The starting design is a nanobody (VHH) of 119 residues, modelled against a helical stretch of the target, a Bacteroidota protein annotated as transcription-repair coupling factor. Every structure and binding outcome here comes from prediction, and none has been measured.

Target sequence, possibly a single domain of the protein: MLKTKRRDFIALAGAVIGSAVLVNPLDALAMINPGEKKYVHQVYFWLKSPGNEADKTKLTEGLRTLASIKLIQQIHIGLPAKTERPVIDRSYALSLLLIFNNQKDQEAYQTHPTHLEFVKKYSALWERVQIYDSEDV

Starting design: QVKLQESGGGLVQPGESLTLSCAVSVRLNDRIILGWYRQAPGKQREMVASIIGVSTTEYLDSVKGRFTVSRDNTKNTVKLQMNSLKPEDTAIYYCNAFDVDGYLGSEYWGQGTQVTVSS

Residues are numbered sequentially along each chain, not by an antibody scheme. In the binder's CDR1, D30 rests on target T111, R31 on Q110 and L116, and I33 on L116 and K120. In CDR2, I52 covers target P113, L116 and E117, T56 meets P113, and E58 sits near the similarly charged E117. In CDR3, F98 lies against target V119 and K120, and V100 against L116 and V119. Framework Y37 hydrogen-bonds to target K120. This design is the first baseline, the running best on which each variant is built.

## Variant 1: F98N

With F98N in CDR3, the design is predicted to bind far worse. The baseline's phenyl ring lies against target V119 and K120, whereas the variant cannot be placed reliably. A small polar amide is probably a poor partner for valine and the hydrocarbon stem of lysine. F98 stays.

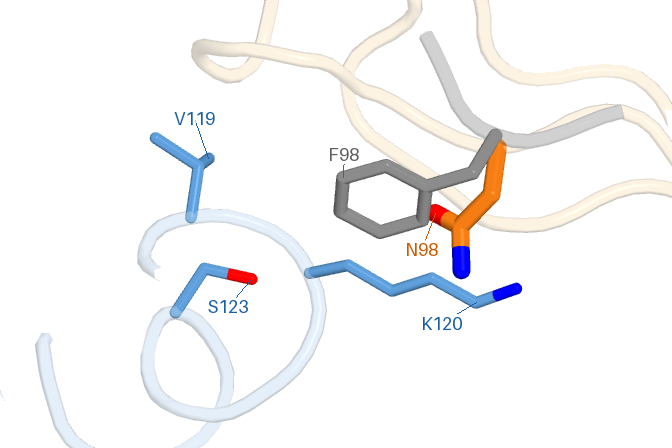
F98N laid onto the baseline pose, with the old side chain in gray, the new one in orange, and target V119, K120 and S123 in blue. Here and below, any dashes link polar atoms that lie close in one sampled model; the description keeps to bonds found in a majority of the models.

## Variant 2: E107A

The binder's CDR3 takes E107A, and predicted affinity falls sharply. The glutamate only grazes target K120, yet without it the binding mode becomes uncertain. Lost charge attraction to the lysine may contribute, though so light a contact hardly explains the size of the drop. The mutation is discarded.

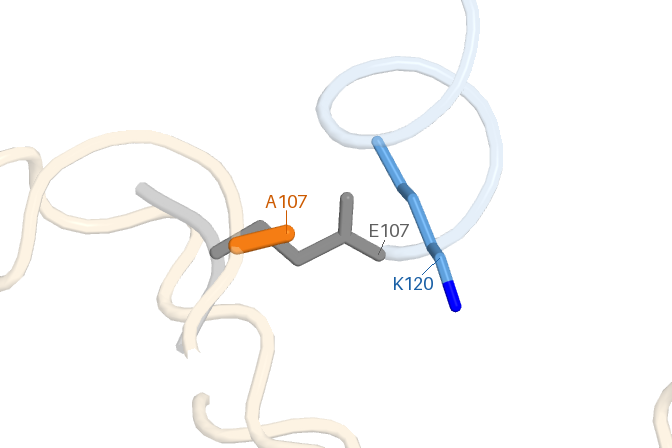
Binder mutation E107A laid onto the baseline pose, beside target K120.

## Variant 3: N96T

N96T, at the base of CDR3, leaves predicted affinity about the same. Asparagine brushes target K120, while threonine makes no lasting contact. Elsewhere, binder R31 gains a hydrogen bond to the backbone of target Q110, and binder Y37 loses its bond to K120. These shifts may offset each other, and the baseline keeps N96.

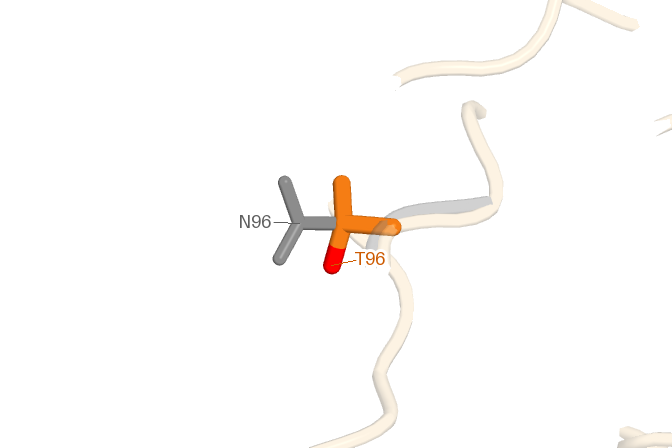
N96T, with the old binder laid onto the new pose and no target residue near enough to draw.

## Variant 4: V100P

V100P in CDR3 is predicted to weaken binding. Valine makes a nonpolar contact with target L116 and V119, and with proline the pose is no longer dependable. Proline is also nonpolar, so the cost may come from its different shape or its restriction of the loop backbone. V100 is retained.

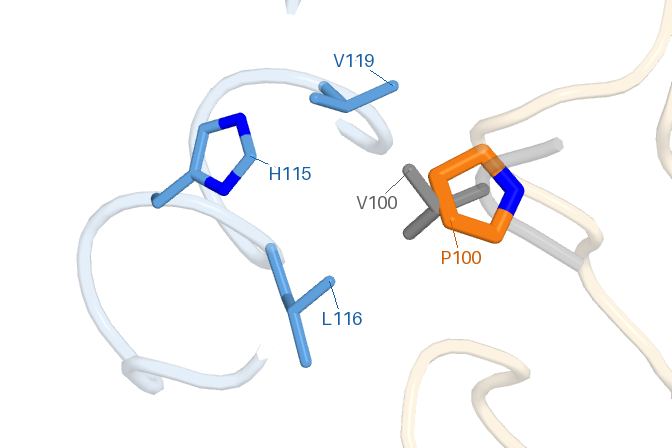
V100P beside target H115, L116 and V119.

## Variant 5: F98S

The F98S variant is expected to be a much weaker binder. Serine removes the ring that covers target V119 and K120, and no trustworthy pose remains. As with asparagine, the likely problem is too little nonpolar surface for this patch of helix. The baseline is unchanged.

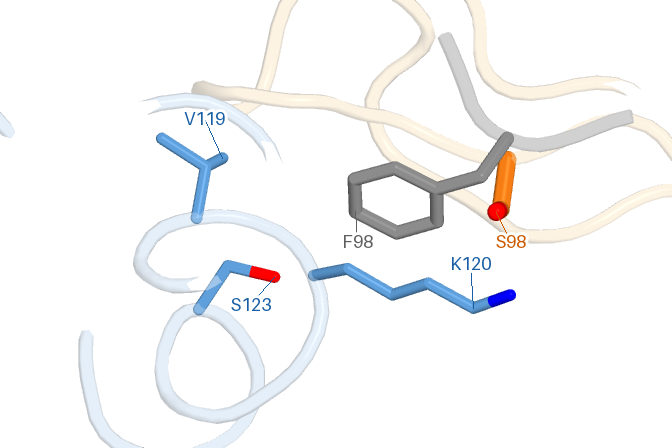
F98S laid onto the baseline pose, with target V119, K120 and S123.

## Variant 6: I52P

With I52P in CDR2, the modelled interaction gets much stronger. Locally there is less contact: isoleucine covers target P113, L116 and E117, while proline only skims L116 and E117. Binder R31 also leaves target Q110.

The gains appear in CDR3, where the G102 backbone hydrogen-bonds to target H115, and Y103 both hydrogen-bonds to and rests against target H41. Better seating of that loop plausibly accounts for the improvement, although the contacts do not show how a CDR2 mutation brings it about. I52P enters the baseline.

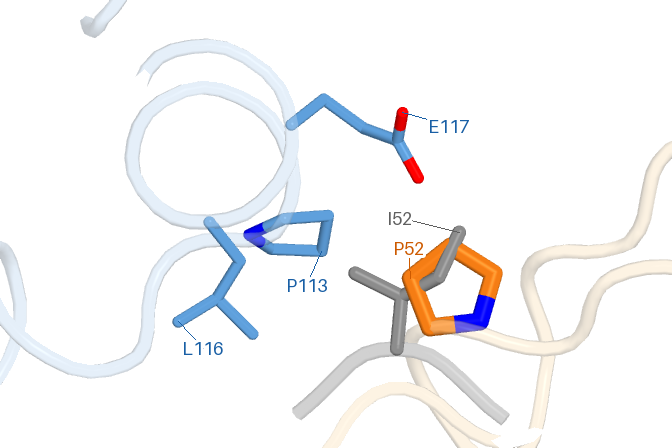
I52P beside target P113, L116 and E117.

## Variant 7: D30I, Y103S, L104I

Combining D30I in CDR1 with Y103S and L104I in CDR3 is predicted to weaken binding greatly. In the baseline, D30 rests on target T111 and L104 just reaches target V119. Y103 is far more engaged, filling a pocket of target H41, V43, F45, H115, F118, W126, V129 and I131. Its side chain hydrogen-bonds to target H41 and Y109, and its backbone to W126.

The variant has no reliable placement. Loss of the tyrosine is the likeliest cause, but this combination cannot separate the mutations. None is kept.

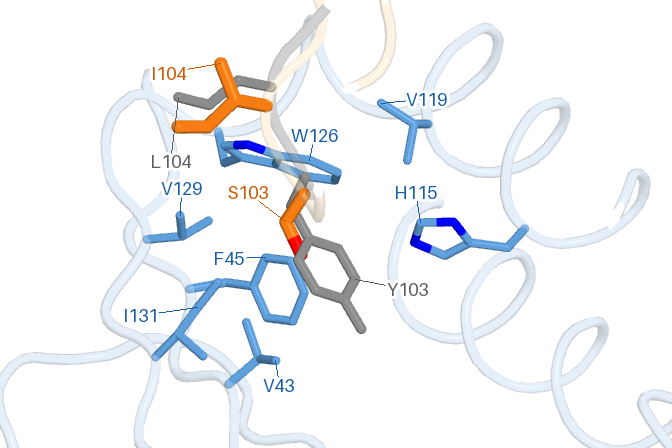
Y103S and L104I among target V43, F45, H115, V119, W126, V129 and I131.

## Variant 8: F98D

After F98D, predicted affinity falls steeply. A short, charged side chain replaces the ring on target V119 and K120, and the pose becomes uncertain. Aspartate could in principle pair with the lysine, but the results with asparagine, serine and aspartate all suggest that nonpolar coverage matters more here. F98 remains.

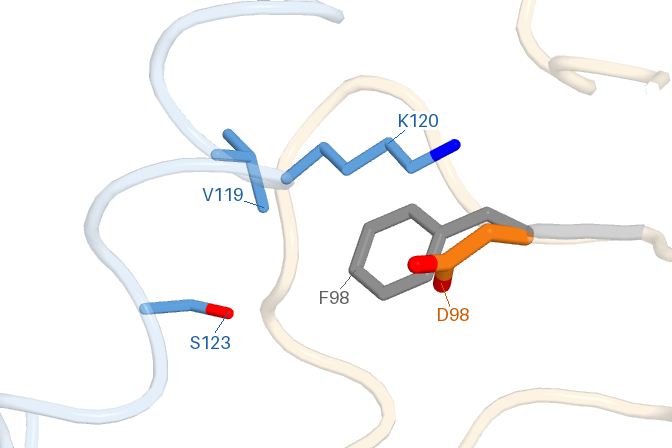
F98D laid onto the baseline pose, near target V119, K120 and S123.

## Variant 9: G102D

The design carrying G102D in CDR3 is predicted to bind better. Glycine offers only a backbone hydrogen bond to target H115. Aspartate preserves it, adds a hydrogen bond to target Q110 and leans against target I131. The gain probably comes from giving the glutamine a polar partner at the pocket's edge without disturbing the backbone. The baseline now carries I52P and G102D.

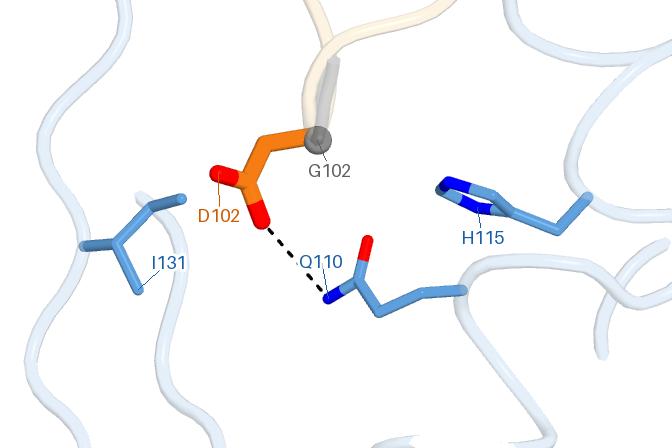
G102D with target Q110, H115 and I131.

## Variant 10: T56N, F98W, Y103L

T56N in CDR2, together with F98W and Y103L in CDR3, makes the modelled interaction far weaker. In the baseline, T56 meets target P113, F98 covers target V119 and K120, and Y103 occupies the pocket. The variant cannot be positioned with confidence. Leucine lacks tyrosine's ring and hydroxyl, and tryptophan may fit the helix poorly, but the share due to each mutation is unknown. The baseline stands.

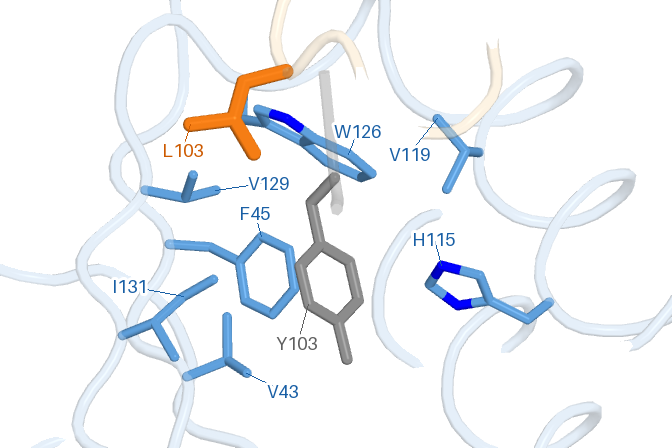
Y103L laid onto the baseline pose, among target V43, F45, H115, V119, W126, V129 and I131.

## Variant 11: D99V

D99V in CDR3 is predicted to make essentially no difference to binding. Although it lies between the binder's F98 and V100, neither aspartate nor valine steadily touches the target. That may be why exchanging a charge for a nonpolar group matters so little. D99 stays.

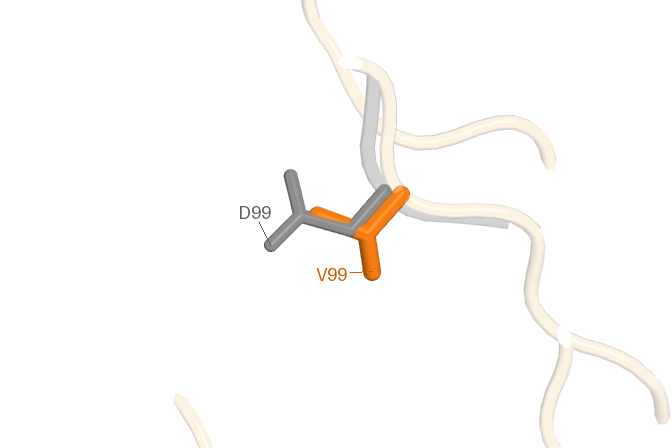
D99V, with no target residue close enough to be shown.

## Variant 12: P52Y, T56Y, F98D

With P52Y and T56Y in CDR2 and F98D in CDR3, the design is expected to be a far weaker binder. Bulky rings replace a proline that skims target L116 and E117 and a threonine on target P113, while the ring over V119 and K120 is removed. No dependable pose emerges. F98D is very costly alone and could suffice here, so little can be concluded about the tyrosines. All three are dropped.

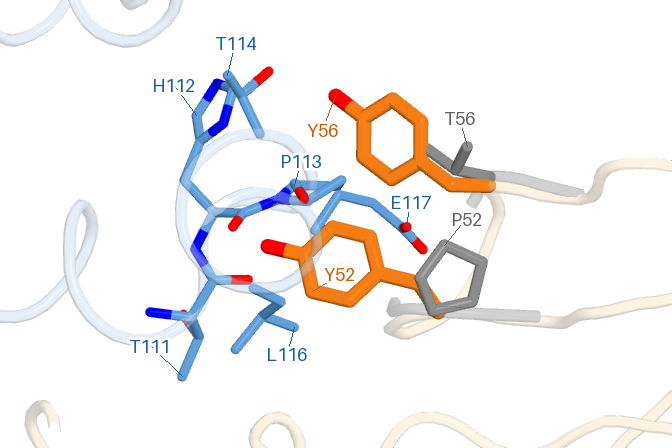
P52Y and T56Y laid onto the baseline pose, by target T111, H112, P113, T114, L116 and E117.

## Variant 13: P52I, F98W, Y103W

When P52I, F98W and Y103W are made together, predicted affinity falls a long way. I52 again covers target P113, L116 and E117, binder R31 reaches L116, and binder E58 comes close to the like charge of E117. W98 holds target K120 but loses V119.

W103 still occupies much of the pocket and keeps the backbone bond to target W126, but lacks the hydrogen bonds to H41 and Y109. Its neighbour D102 loses target Q110, H115 and I131. The larger ring may be unsettling this polar network, though no mutation is isolated. The baseline is retained.

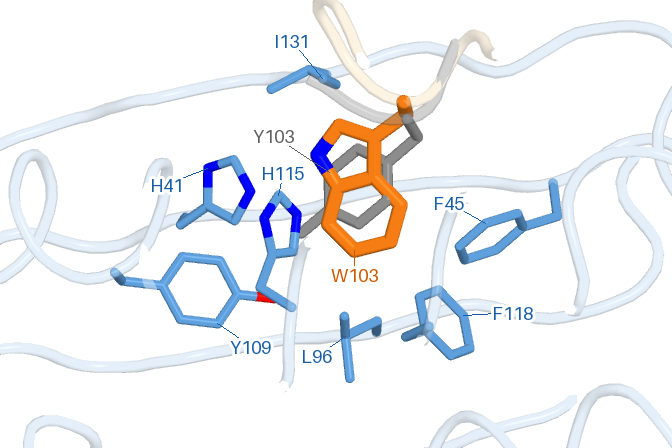
Y103W among target H41, F45, L96, Y109, H115, F118 and I131.

## Variant 14: G105L

The variant with G105L in CDR3 is predicted to bind worse. Glycine has only a glancing contact with target V119, whereas leucine settles on V119 and K120. Meanwhile binder F98 loses V119, binder Y37 loses its hydrogen bond to K120, and binder I33 loses target E117. Leucine seems to compete for a surface that is already well covered. G105 stays.

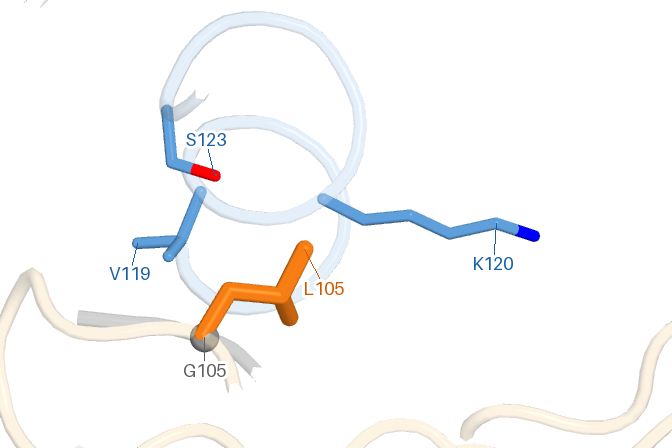
G105L beside target V119, K120 and S123.

## Variant 15: R31H, I33P, D102Y

R31H and I33P in CDR1, with D102Y in CDR3, are predicted to weaken binding severely. In the baseline, R31 touches target T111, I33 spans target L116, E117 and K120, and D102 engages target Q110, H115 and I131. The variant's placement is uncertain. Proline might distort CDR1, and tyrosine might crowd the pocket's edge, but neither effect is tested alone. None carries forward.

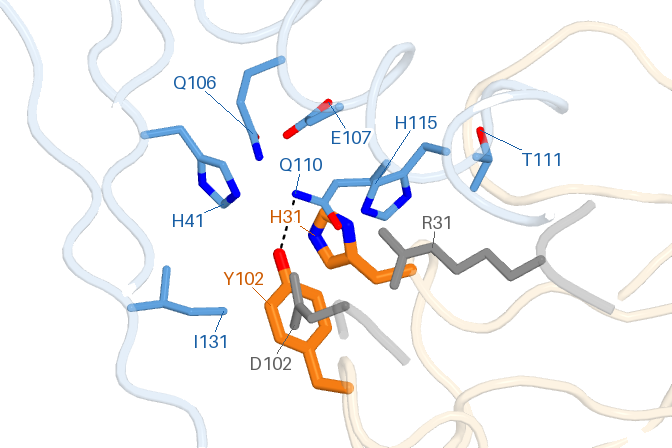
D102Y and R31H with target H41, Q106, E107, Q110, T111, H115 and I131.

## Variant 16: N29S, P52I, V54K

With N29S in CDR1 and P52I and V54K in CDR2, predicted affinity rises. Positions 29 and 54 make no persistent target contact before or after. Isoleucine restores fuller contact with target P113, L116 and E117, although binder E58 again approaches the negative E117.

The CDR3 contacts survive, so in this background they do not require proline at 52. Better helix coverage alongside a seated CDR3 may explain the gain, but indirect effects of S29 or K54 cannot be excluded. All three join D102 in the baseline.

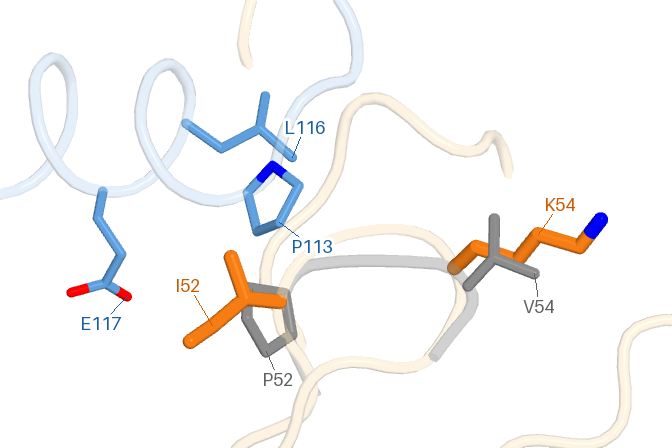
P52I and V54K with target P113, L116 and E117.

## Variant 17: Y103S

Y103S alone makes the modelled interaction much weaker. Serine keeps the backbone hydrogen bond to target W126 but gives up the ring's pocket contacts and the bonds to target H41 and Y109. Binder D102 also loses target Q110, H115 and I131. The tyrosine therefore appears both to fill the pocket and to hold its neighbour in place. Y103 is kept.

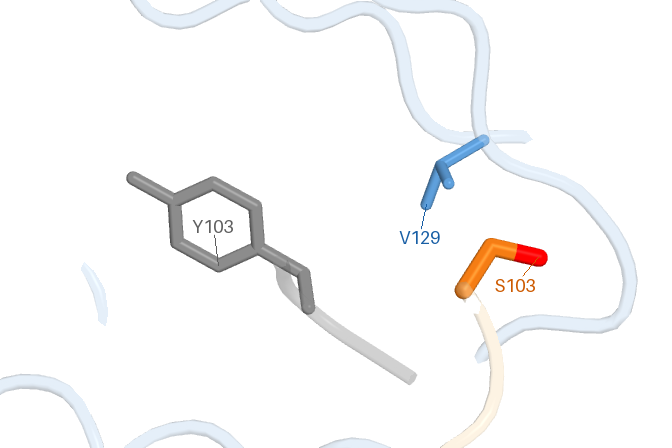
Y103S near target V129, with the old binder laid onto the new pose.

## The resulting design

The best design overall is variant 16: QVKLQESGGGLVQPGESLTLSCAVSVRLSDRIILGWYRQAPGKQREMVASIIGKSTTEYLDSVKGRFTVSRDNTKNTVKLQMNSLKPEDTAIYYCNAFDVDDYLGSEYWGQGTQVTVSS

It differs from the start by N29S, V54K and G102D, with position 52 back at isoleucine. It is predicted to bind far better than the starting design, and its interface is modelled with confidence.

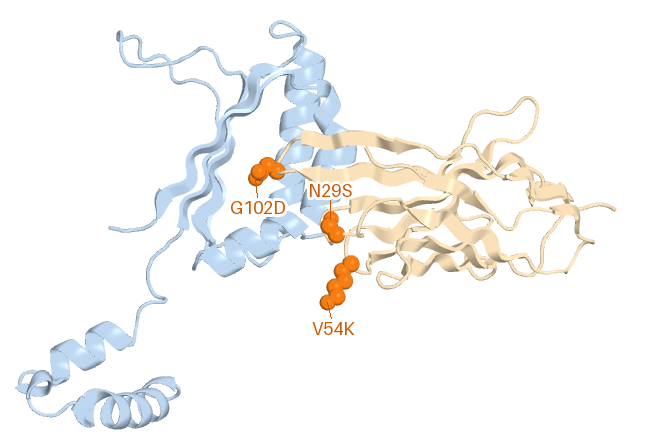
The whole final complex, with the target in pale blue, the binder in pale orange, and the side chains changed by N29S, V54K and G102D as orange spheres.

## What this target wants from a binder

The predictions favor a binder that fills the target's largely hydrophobic pocket and covers the adjoining helix. Tyrosine at binder position 103 suits the pocket, with a ring for target V43, F45, F118 and W126 and a hydroxyl for H41 and Y109. Serine there is very costly, and leucine and tryptophan appear only in combinations that fare badly. Beside it, aspartate at 102 is preferred to glycine, probably because it reaches target Q110 and I131.

Along the helix, the favored design presents nonpolar side chains at F98, V100 and I33 to target L116, V119 and K120, with a hydrogen bond from Y37 to the lysine. Position 52 accommodates isoleucine or proline, depending on the surrounding sequence. The binder's E107 is worth keeping despite its light contact, while N96T and D99V are about neutral.

The predictions argue against small polar or acidic residues at binder position 98, proline at 100, and loss of the tyrosine at 103. They also disfavor leucine at 105, where new contact comes at the expense of contacts already in place.